Client: The target is peptide methionine sulfoxide reductase MsrB from Yersinia pestis: MAKELNPTENIEKLSDIQRYVTQERGTEAPFTGKLLHNKRDGVYQCLCCHQPLFISESKFDSGCGWPSFYQPIDADSIRYIDDYSHNMHRIEIRCGNCDAHLGHVFPDGPQPTGERYCINSASLNFVDDQNGEQTAG

The starting nanobody, numbered sequentially, is: EVQLVESGGGLVQPGRSLTLSCAASGFTSGDDYDGWYRQAPGKQRELVAAIDDGYTIYADSVKGRFTISRDNAKNSIYLQMNSLRPEDTALYYCARLLPPPYSPDRIVWGQGTQVTVSS

Structure prediction before any mutation:
Amino acid sequence: MAKELNPTENIEKLSDIQRYVTQERGTEAPFTGKLLHNKRDGVYQCLCCHQPLFISESKFDSGCGWPSFYQPIDADSIRYIDDYSHNMHRIEIRCGNCDAHLGHVFPDGPQPTGERYCINSASLNFVDDQNGEQTAG
Amino acid sequence: EVQLVESGGGLVQPGRSLTLSCAASGFTSGDDYDGWYRQAPGKQRELVAAIDDGYTIYADSVKGRFTISRDNAKNSIYLQMNSLRPEDTALYYCARLLPPPYSPDRIVWGQGTQVTVSS
């Protein structure tokens, strides 16, 4: 059964860059994301539907200019799509619930997975474990 | 190999204008992702403006005053800076995000051009 989520209210609140990334498969400029240097413990949700996607424990500094994680909360929360653009094979990452564009995954990440999920900050909503404070990326 | 060379910086009084240019050499896809960043002494490098196939992004501090543009025929990127303020003083860098993005070595940086805004 397909999940029926209407992120209409969240989509209407999107900034221009958040809309460009999540709805138009755009890429935010490197080193600009609000969540890039976020070190707080918490959960990174899909900005559009709030499905949990990543946790702070898997976040690491990759130096690439975008938030990086070595694994999702659950592989079923992510949709993986082959991307053959630019004469390369990459794997695009979308929210498994609402299909919002998130970023790409690469095989050059750290242990334990060897994977780097390179995710646009503008596709994420962070929920702080200590106080429940939310930060849209 | 892609190389970026900035020019157009200098010393200018507050309220005046400057145009920065970035000449790119080497490969271009025609839909390149280009940007201008700046770094003031003691500060982190920050985005000023970016252009991705016609979509433009501006830092809040420069919206309405700065305009990024690209001339694909000349493989050049421009930053028109109007109504300059002392806080715009910084070393300005041109950057190109080589497709595909999301890898540490896919960003090419220029060497920078200094802009100083003072009375």
């Amino acid at each position: 059964m397909a999940k029926e989520l209407n992120p209409t209210e969240n989509i209407e609140k999107l900034s221009d860059i958040q809309r460009y990334v999540t709805q138009e498969r755009g890429t935010e400029a490197p080193f600009t994301g609000k969540l890039l240097h976020n070190k707080r413990d918490g959960v990174y949700q899909c900005l559009c539907c709030h499905q949990p996607l990543f946790i702070s424990e898997s976040k690491f500094d990759s130096g690439c200019g975008w938030p990086s994680f070595y694994q999702p909360i659950d592989a079923d929360s992510i949709r993986y799509i082959d991307d053959y653009s630019h004469n390369m094979h990459r794997i695009e990452i979308r929210c498994g619930n609402c299909d919002a564009h998130l970023g790409h995954v690469f095989p050059d990440g750290p242990q334990p997975t060897g994977e780097r999920y390179c995710i646009n900050s503008a596709s994420l909503n962070f929920v702080d474990d200590q106080n429940g404070e939310q930060t849209a990326g | 190999e892609v190389q970026l060379v900035e020019s157009g910086g200098g010393l200018v009084q507050p309220g005046r204008s400057l145009t920065l240019s970035c000449a790119a050499s080497g490969f271009t896809s025609g839909d390149d992702y280009d940007g201008w960043y700046r770094q003031a002494p003691g500060k982190q490098r920050e985005l000023v403006a970016a252009i991705d196939d016609g979509y433009t992004i501006y830092a809040d501090s420069v919206k309405g005053r700065f305009t990024i543009s690209r001339d694909n025929a000349k493989n050049s990127i421009y930053l028109q800076m109007n109504s300059l303020r002392p806080e715009d003083t910084a070393l300005y860098y041109c950057a190109r995000l080589l497709p595909p993005p999301y890898s540490p070595d896919r960003i090419v940086w220029g060497q920078g051009t200094q802009v100083t805004v003072s009375s």

Consultant: Every structure and outcome here is computed, and none is measured.

Client: The first variant is D52W, P100L and Y102H. Binder Asp52 hydrogen-bonds to target Tyr20, Pro100 touches target Met88 and Arg90, and Tyr102 hydrogen-bonds to target Thr27, Arg116 and Asn120. What happens?

Consultant: A large predicted loss. Trp52 lies against target Ile17 and Tyr20, Leu100 touches target His86 and Met88, and His102 bonds to target His104 and Asn120. Losing the bonds to target Thr27 and Arg116 may contribute.

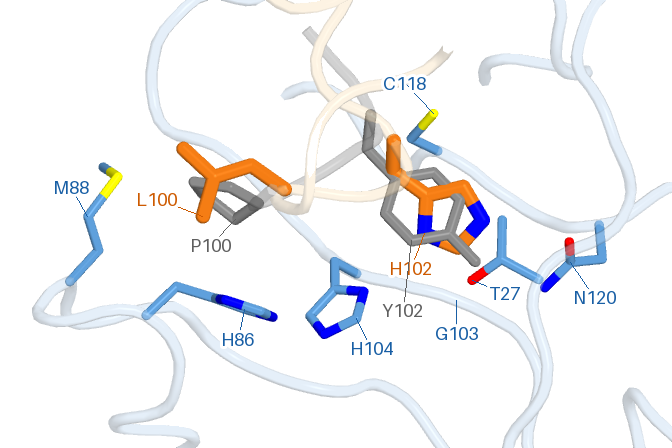
Y102H and P100L near target Thr27, Met88 and His104, with old side chains gray, new ones orange and target residues blue. Only one of the repeated predictions is pictured each time, with dashes for its possible hydrogen bonds; the text goes by what most predictions agree on, which may be fewer bonds.

Client: What about Y33W, P101V and P104F? Binder Tyr33 hydrogen-bonds to the target backbone at Thr27 and Ala29, Pro101 grazes the surface, and Pro104 touches target Cys64.

Consultant: The predicted loss is large. No reliable pose emerges, so contacts cannot explain it.

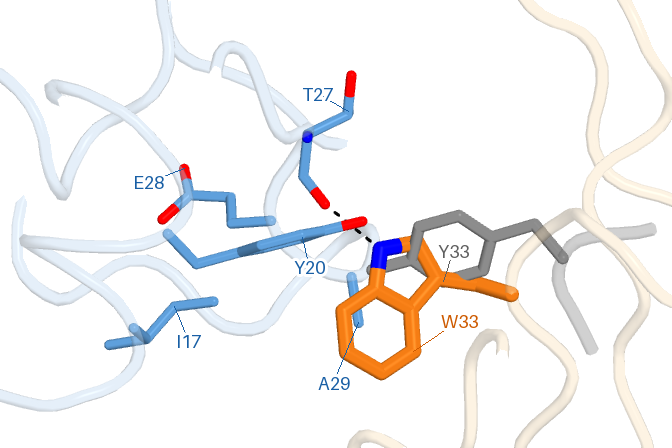
Y33W with target Tyr20, Thr27 and Ala29.

Client: And Y33L, Y55H and L97M? Besides Tyr33, these replace Tyr55, bonded to target Asp16's backbone, and Leu97, against target Trp66.

Consultant: A predicted loss. His55 and Met97 keep those partners, but Leu33 only touches target Thr27. Its side chain cannot hydrogen-bond, which may be the cost.

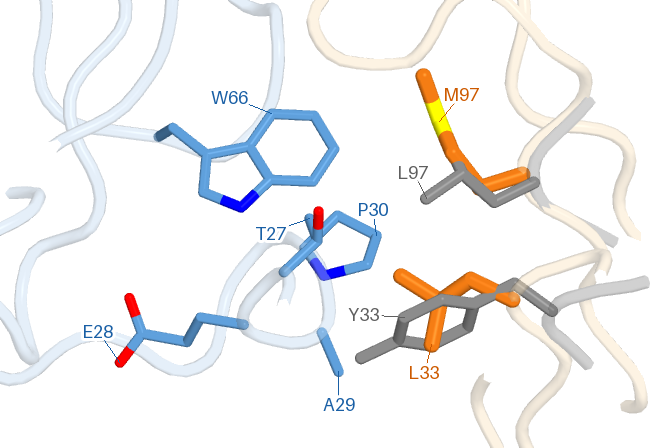
Y33L and L97M near target Thr27 and Trp66.

Client: How about P99L, P100Q and P101G? These CDR3 prolines sit by target His86, Met88 and Arg90.

Consultant: The prediction is essentially unchanged. The pose shifts and binder Asp31, Leu99 and Gln100 meet target His86, perhaps offsetting Tyr102's departure from target Thr27 and Trp66.

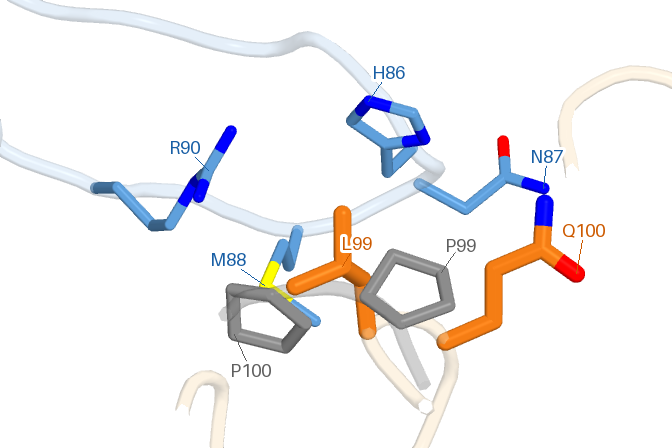
P100Q and P99L near target His86 and Met88, with the old binder overlaid on the new pose.

Client: What do Y33W, I57Y and R106Y do? Binder Tyr33 holds the target backbone, Ile57 touches target Ile17, and Arg106 has no steady partner.

Consultant: They bring a large predicted loss. Tyr57 keeps target Ile17 and Tyr106 stays unengaged. Trp33 rests on target Ala29 and Pro30 without tyrosine's hydrogen bonds, possibly an uncompensated cost here.

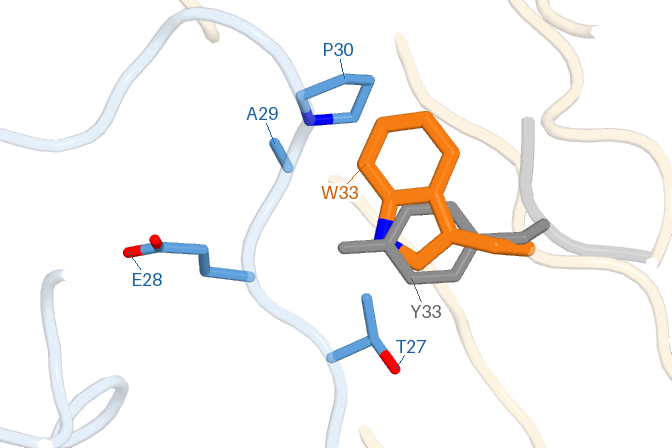
Y33W beside target Thr27 through Pro30.

Client: Suppose Y33W comes with P100S and I107V? Binder Pro100 touches target Met88 and Arg90, and Ile107 touches target Pro30.

Consultant: Again, a large predicted loss. Val107 adds target Trp66, but Ser100 only brushes target Met88. The pose moves, separating binder Leu47 from target Thr32 and binder Tyr102 from target Thr27, which may contribute.

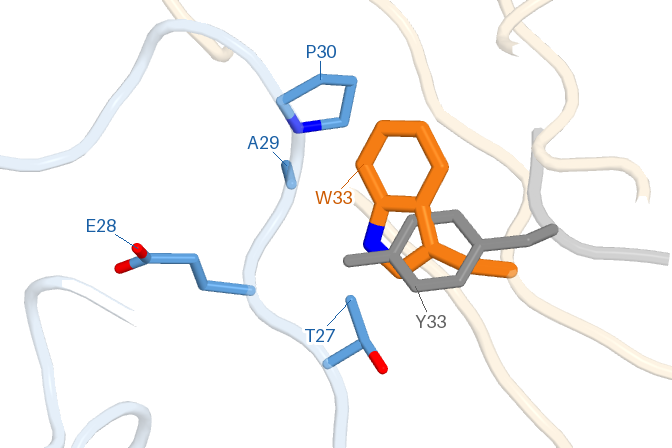
Y33W near target Ala29 and Pro30.

Client: And Y33W, P100T and I107V, replacing those same residues?

Consultant: This too is a large predicted loss, with no dependable pose to interpret.

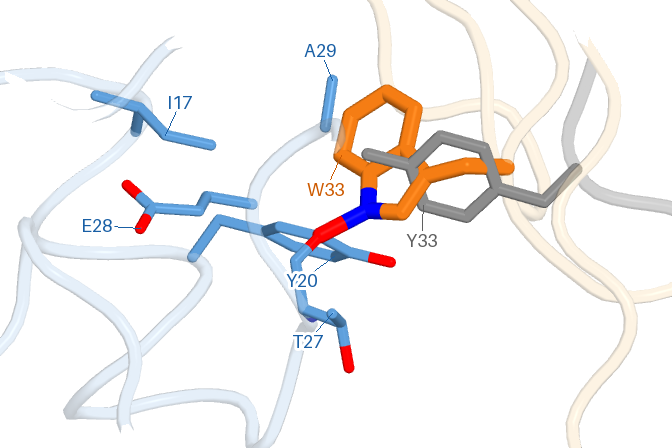
Y33W with target Ile17, Tyr20 and Thr27.

Client: What of Y33W, I57D and S103G? Binder Tyr33 bonds to the target backbone, Ile57 touches target Ile17, and Ser103 grazes target Cys64 and Arg116.

Consultant: A predicted gain, so this becomes the template for further mutations. In a shifted pose, Trp33 lies on target Ala29 and Pro30, while Asp57 and Gly103 make only glancing contact. Binder Asp52 adds a backbone hydrogen bond to target Tyr20, and Tyr55 reaches target Ile17. Since Trp33 also appears in losses, its value probably depends on the accompanying mutations.

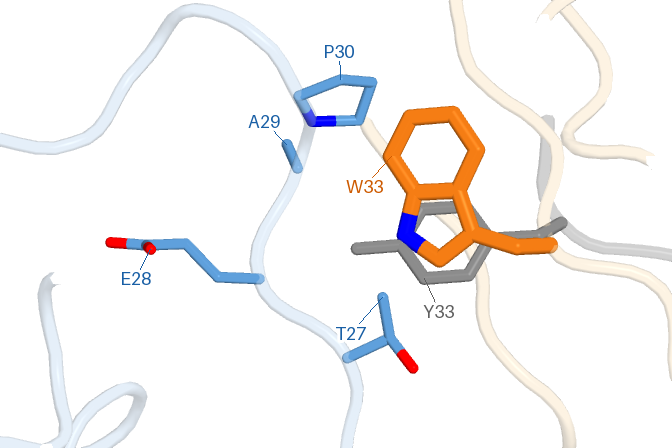
Y33W alongside target Thr27, Ala29 and Pro30.

Client: On that template, how do D31T, W33L and Y55K fare? Binder Asp31 bonds to target His86, Trp33 covers target Ala29 and Pro30, and Tyr55 contacts target Ile17 and Tyr20.

Consultant: They give a large predicted loss. Thr31 drops the bond, Leu33 misses target Pro30, and Lys55 keeps only target Tyr20. Removing two aromatic rings plausibly loosens the packing.

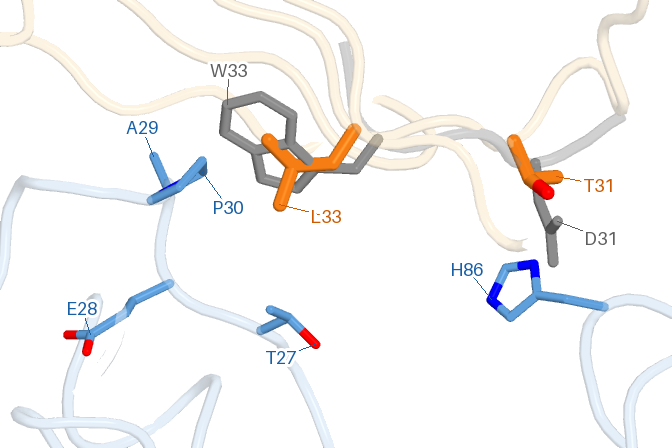
W33L and D31T near target Ala29, Pro30 and His86.

Client: And P100Y with R106E? Binder Pro100 now just grazes target Met88, and Arg106 lacks a steady contact.

Consultant: No appreciable predicted change. Glu106 forms a salt bridge with target Arg116, perhaps balanced by the lost bond between binder Asp31 and target His86.

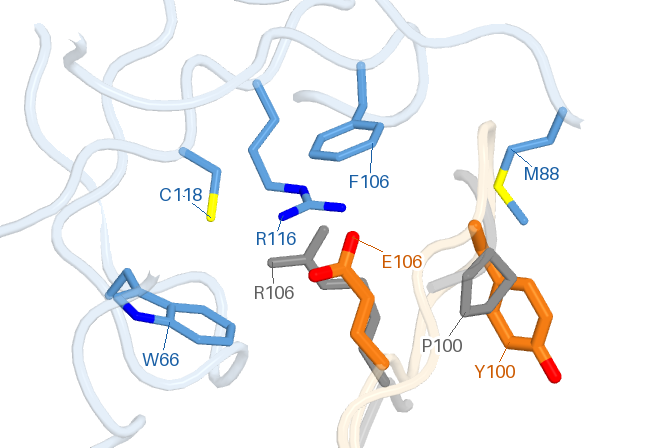
R106E and P100Y near target Met88, Phe106 and Arg116.

Client: What if P100Y comes with D53G and I107V? Binder Asp53 has no steady partner, and Ile107 touches target Pro30 and Phe31.

Consultant: That yields a predicted gain, and all three enter the template. Gly53 stays unengaged, Tyr100 skims target Met88 and Phe106, and Val107 keeps only target Pro30. These contacts do not explain the improvement.

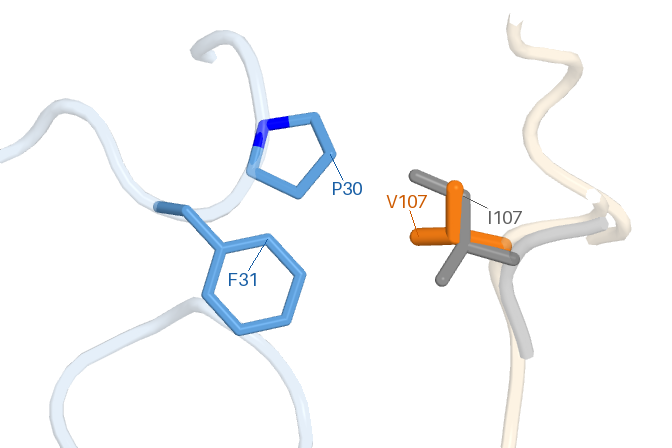
I107V beside target Pro30 and Phe31.

Client: Next, S29F, P99Y and P101D? Binder Ser29 grazes target His86, Pro99 rests on target His86 and Met88, and Pro101 brushes that methionine.

Consultant: The prediction stays level. Tyr99 adds target Arg90 and Asp101 bonds to target His89's backbone, suggesting that extra contacts around this loop add little.

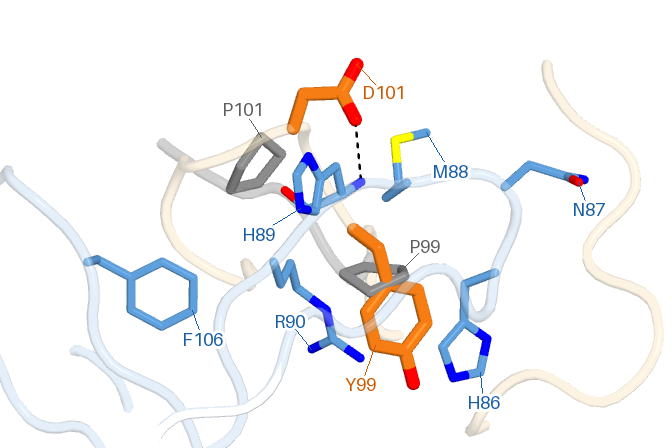
P99Y and P101D near target His86 through Arg90.

Client: How about Y55F, P99L and Y100K? Binder Tyr55 lies on target Ile17 and Tyr20, while Pro99 and Tyr100 sit by target Met88.

Consultant: A slight predicted loss. The new residues keep much the same partners. Binder Leu47 loses target Thr32, but the cause is unclear.

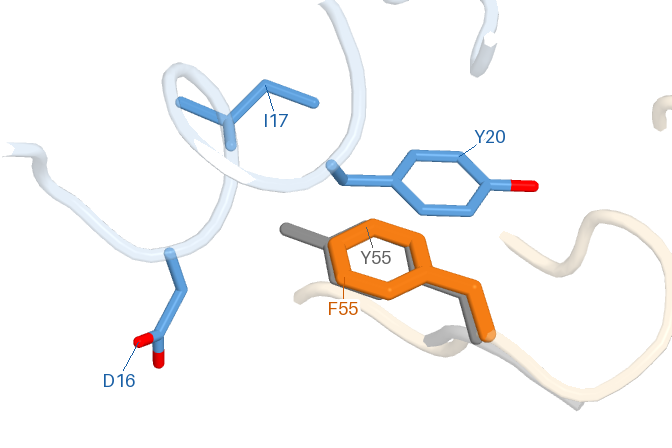
Y55F near target Asp16, Ile17 and Tyr20.

Client: And S29F, D57E and P101D? The old residues lightly touch target His86, Ile17 and Met88, respectively.

Consultant: Predicted to be about even. Phe29 settles against target His86 and Asn87, and Asp101 against target Met88, again with no apparent reward from that loop.

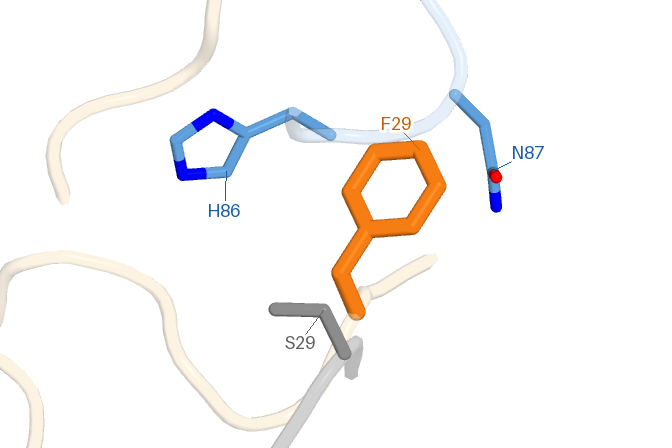
S29F beside target His86 and Asn87.

Client: What about P99L, Y100L and P101E, all replacing residues beside target Met88?

Consultant: Neither a predicted gain nor a loss. Leu100's backbone bonds to target Arg90, and Glu101 to target His89's backbone. This CDR3 stretch seems tolerant of substitution.

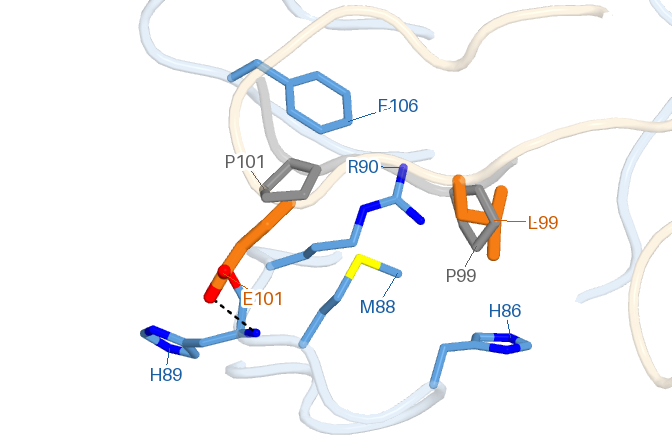
P101E and P99L near target His86, Met88 and His89.

Client: What follows from W33L, P101F and G103H? Binder Trp33 covers target Ala29 and Pro30, Pro101 grazes target Met88, and Gly103 skims target Asp108 and Arg116.

Consultant: A predicted loss. Phe101 reaches target His89 and His103 stays peripheral, while Leu33 touches only target Thr27. Every Leu33 variant loses, suggesting leucine fits poorly, though it never appears alone.

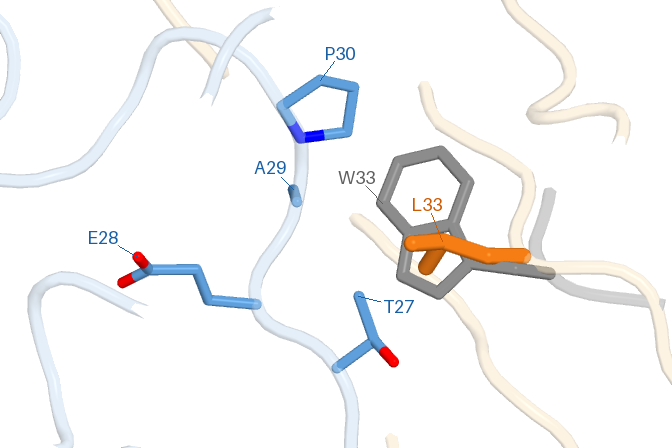
W33L beside target Thr27 through Pro30.

Client: And D52Y, P99W and R106N? Binder Asp52 hydrogen-bonds to target Tyr20, Pro99 touches target His86 and Met88, and Arg106 lies near target Arg90.

Consultant: The result is a large predicted loss, without a trustworthy pose. Both variants with an aromatic at binder position 52 fare badly, so crowding there is one possibility.

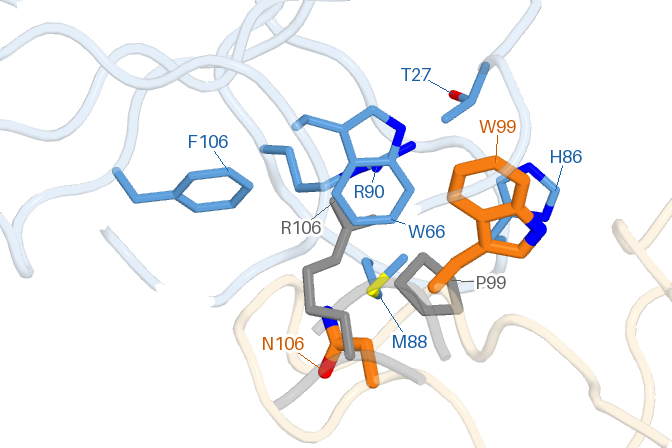
P99W and R106N with target His86, Met88 and Arg90.

Client: How about D31S and Y102W? Binder Asp31 grazes target His86, and Tyr102 has no steady contact in this template.

Consultant: The prediction hardly moves. Ser31 still grazes that histidine, and Trp102 only brushes target Phe106, Pro107 and Asp108. Both positions appear peripheral in this pose.

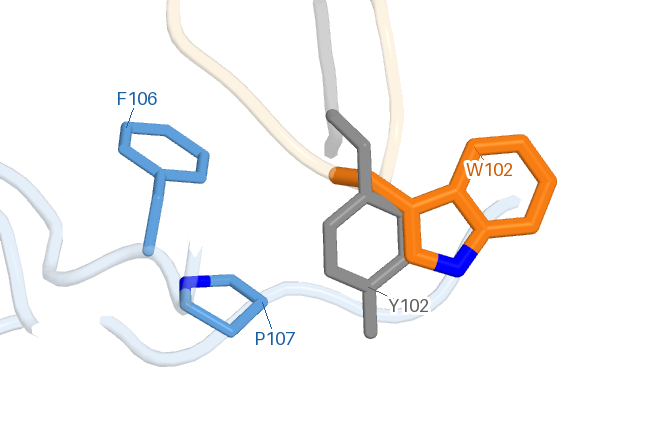
Y102W near target Phe106 and Pro107.

Client: And L98V with R106E? Binder Leu98 has no steady partner, and Arg106 sits near the likewise positive target Arg90.

Consultant: A predicted gain, and both are kept. Neither new residue makes steady contact, but binder Leu97 gains target Pro30, and Pro104 gains target Cys64 and Trp66. Relieved repulsion may let CDR3 settle. However, R106E is also part of a neutral variant on an earlier template, so context or Val98 may matter.

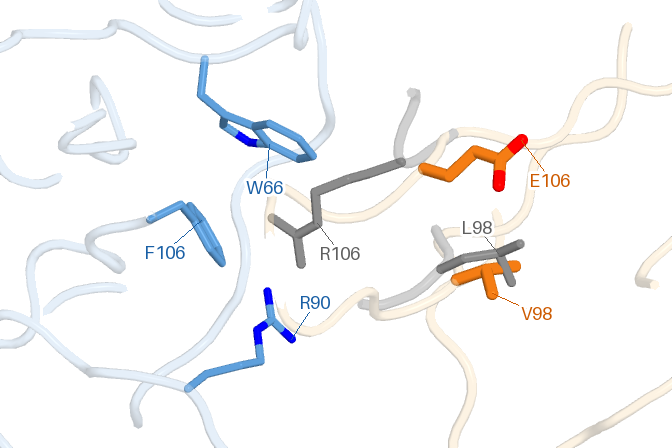
R106E and L98V near target Trp66, Arg90 and Phe106.

Client: Which design is best overall?

Consultant: That one, a large predicted gain over the start, with a confidently modelled interface. It carries Y33W, D53G, I57D, L98V, P100Y, S103G, R106E and I107V: EVQLVESGGGLVQPGRSLTLSCAASGFTSGDDWDGWYRQAPGKQRELVAAIDGGYTDYADSVKGRFTISRDNAKNSIYLQMNSLRPEDTALYYCARLVPYPYGPDEVVWGQGTQVTVSS

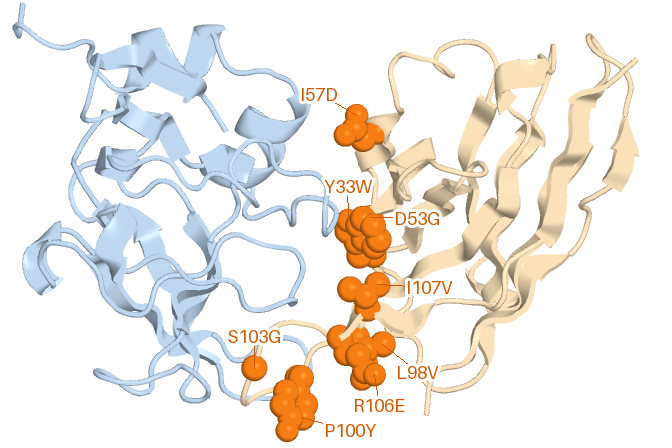
The final complex, with the target pale blue, the binder pale orange and mutated side chains as orange spheres.

Client: What does this target want from a binder?

Consultant: The predictions favor an aromatic at binder position 33 against the target's Thr27 to Pro30 loop, with Tyr37, Leu47, Leu97, Val107 and Trp109 covering target Ala29 to Thr32. On the target helix, they favor a small hydrogen-bonding Asp52 at target Tyr20 and an aromatic Tyr55 across target Ile17 and Tyr20.

In the final model's CDR3, compact Pro104 nestles among target Cys64, Trp66, Phe106, Arg116 and Cys118, and Asp105 forms a salt bridge with target Arg90, so acidic residues seem to suit that neighborhood. Binder positions 99 to 101 tolerate variety, but extra contacts there bring little.

The predictions argue against leucine at binder position 33, bulky rings at 52 and possibly positive charge at 106. Because the mutations always come in groups, each preference remains an inference.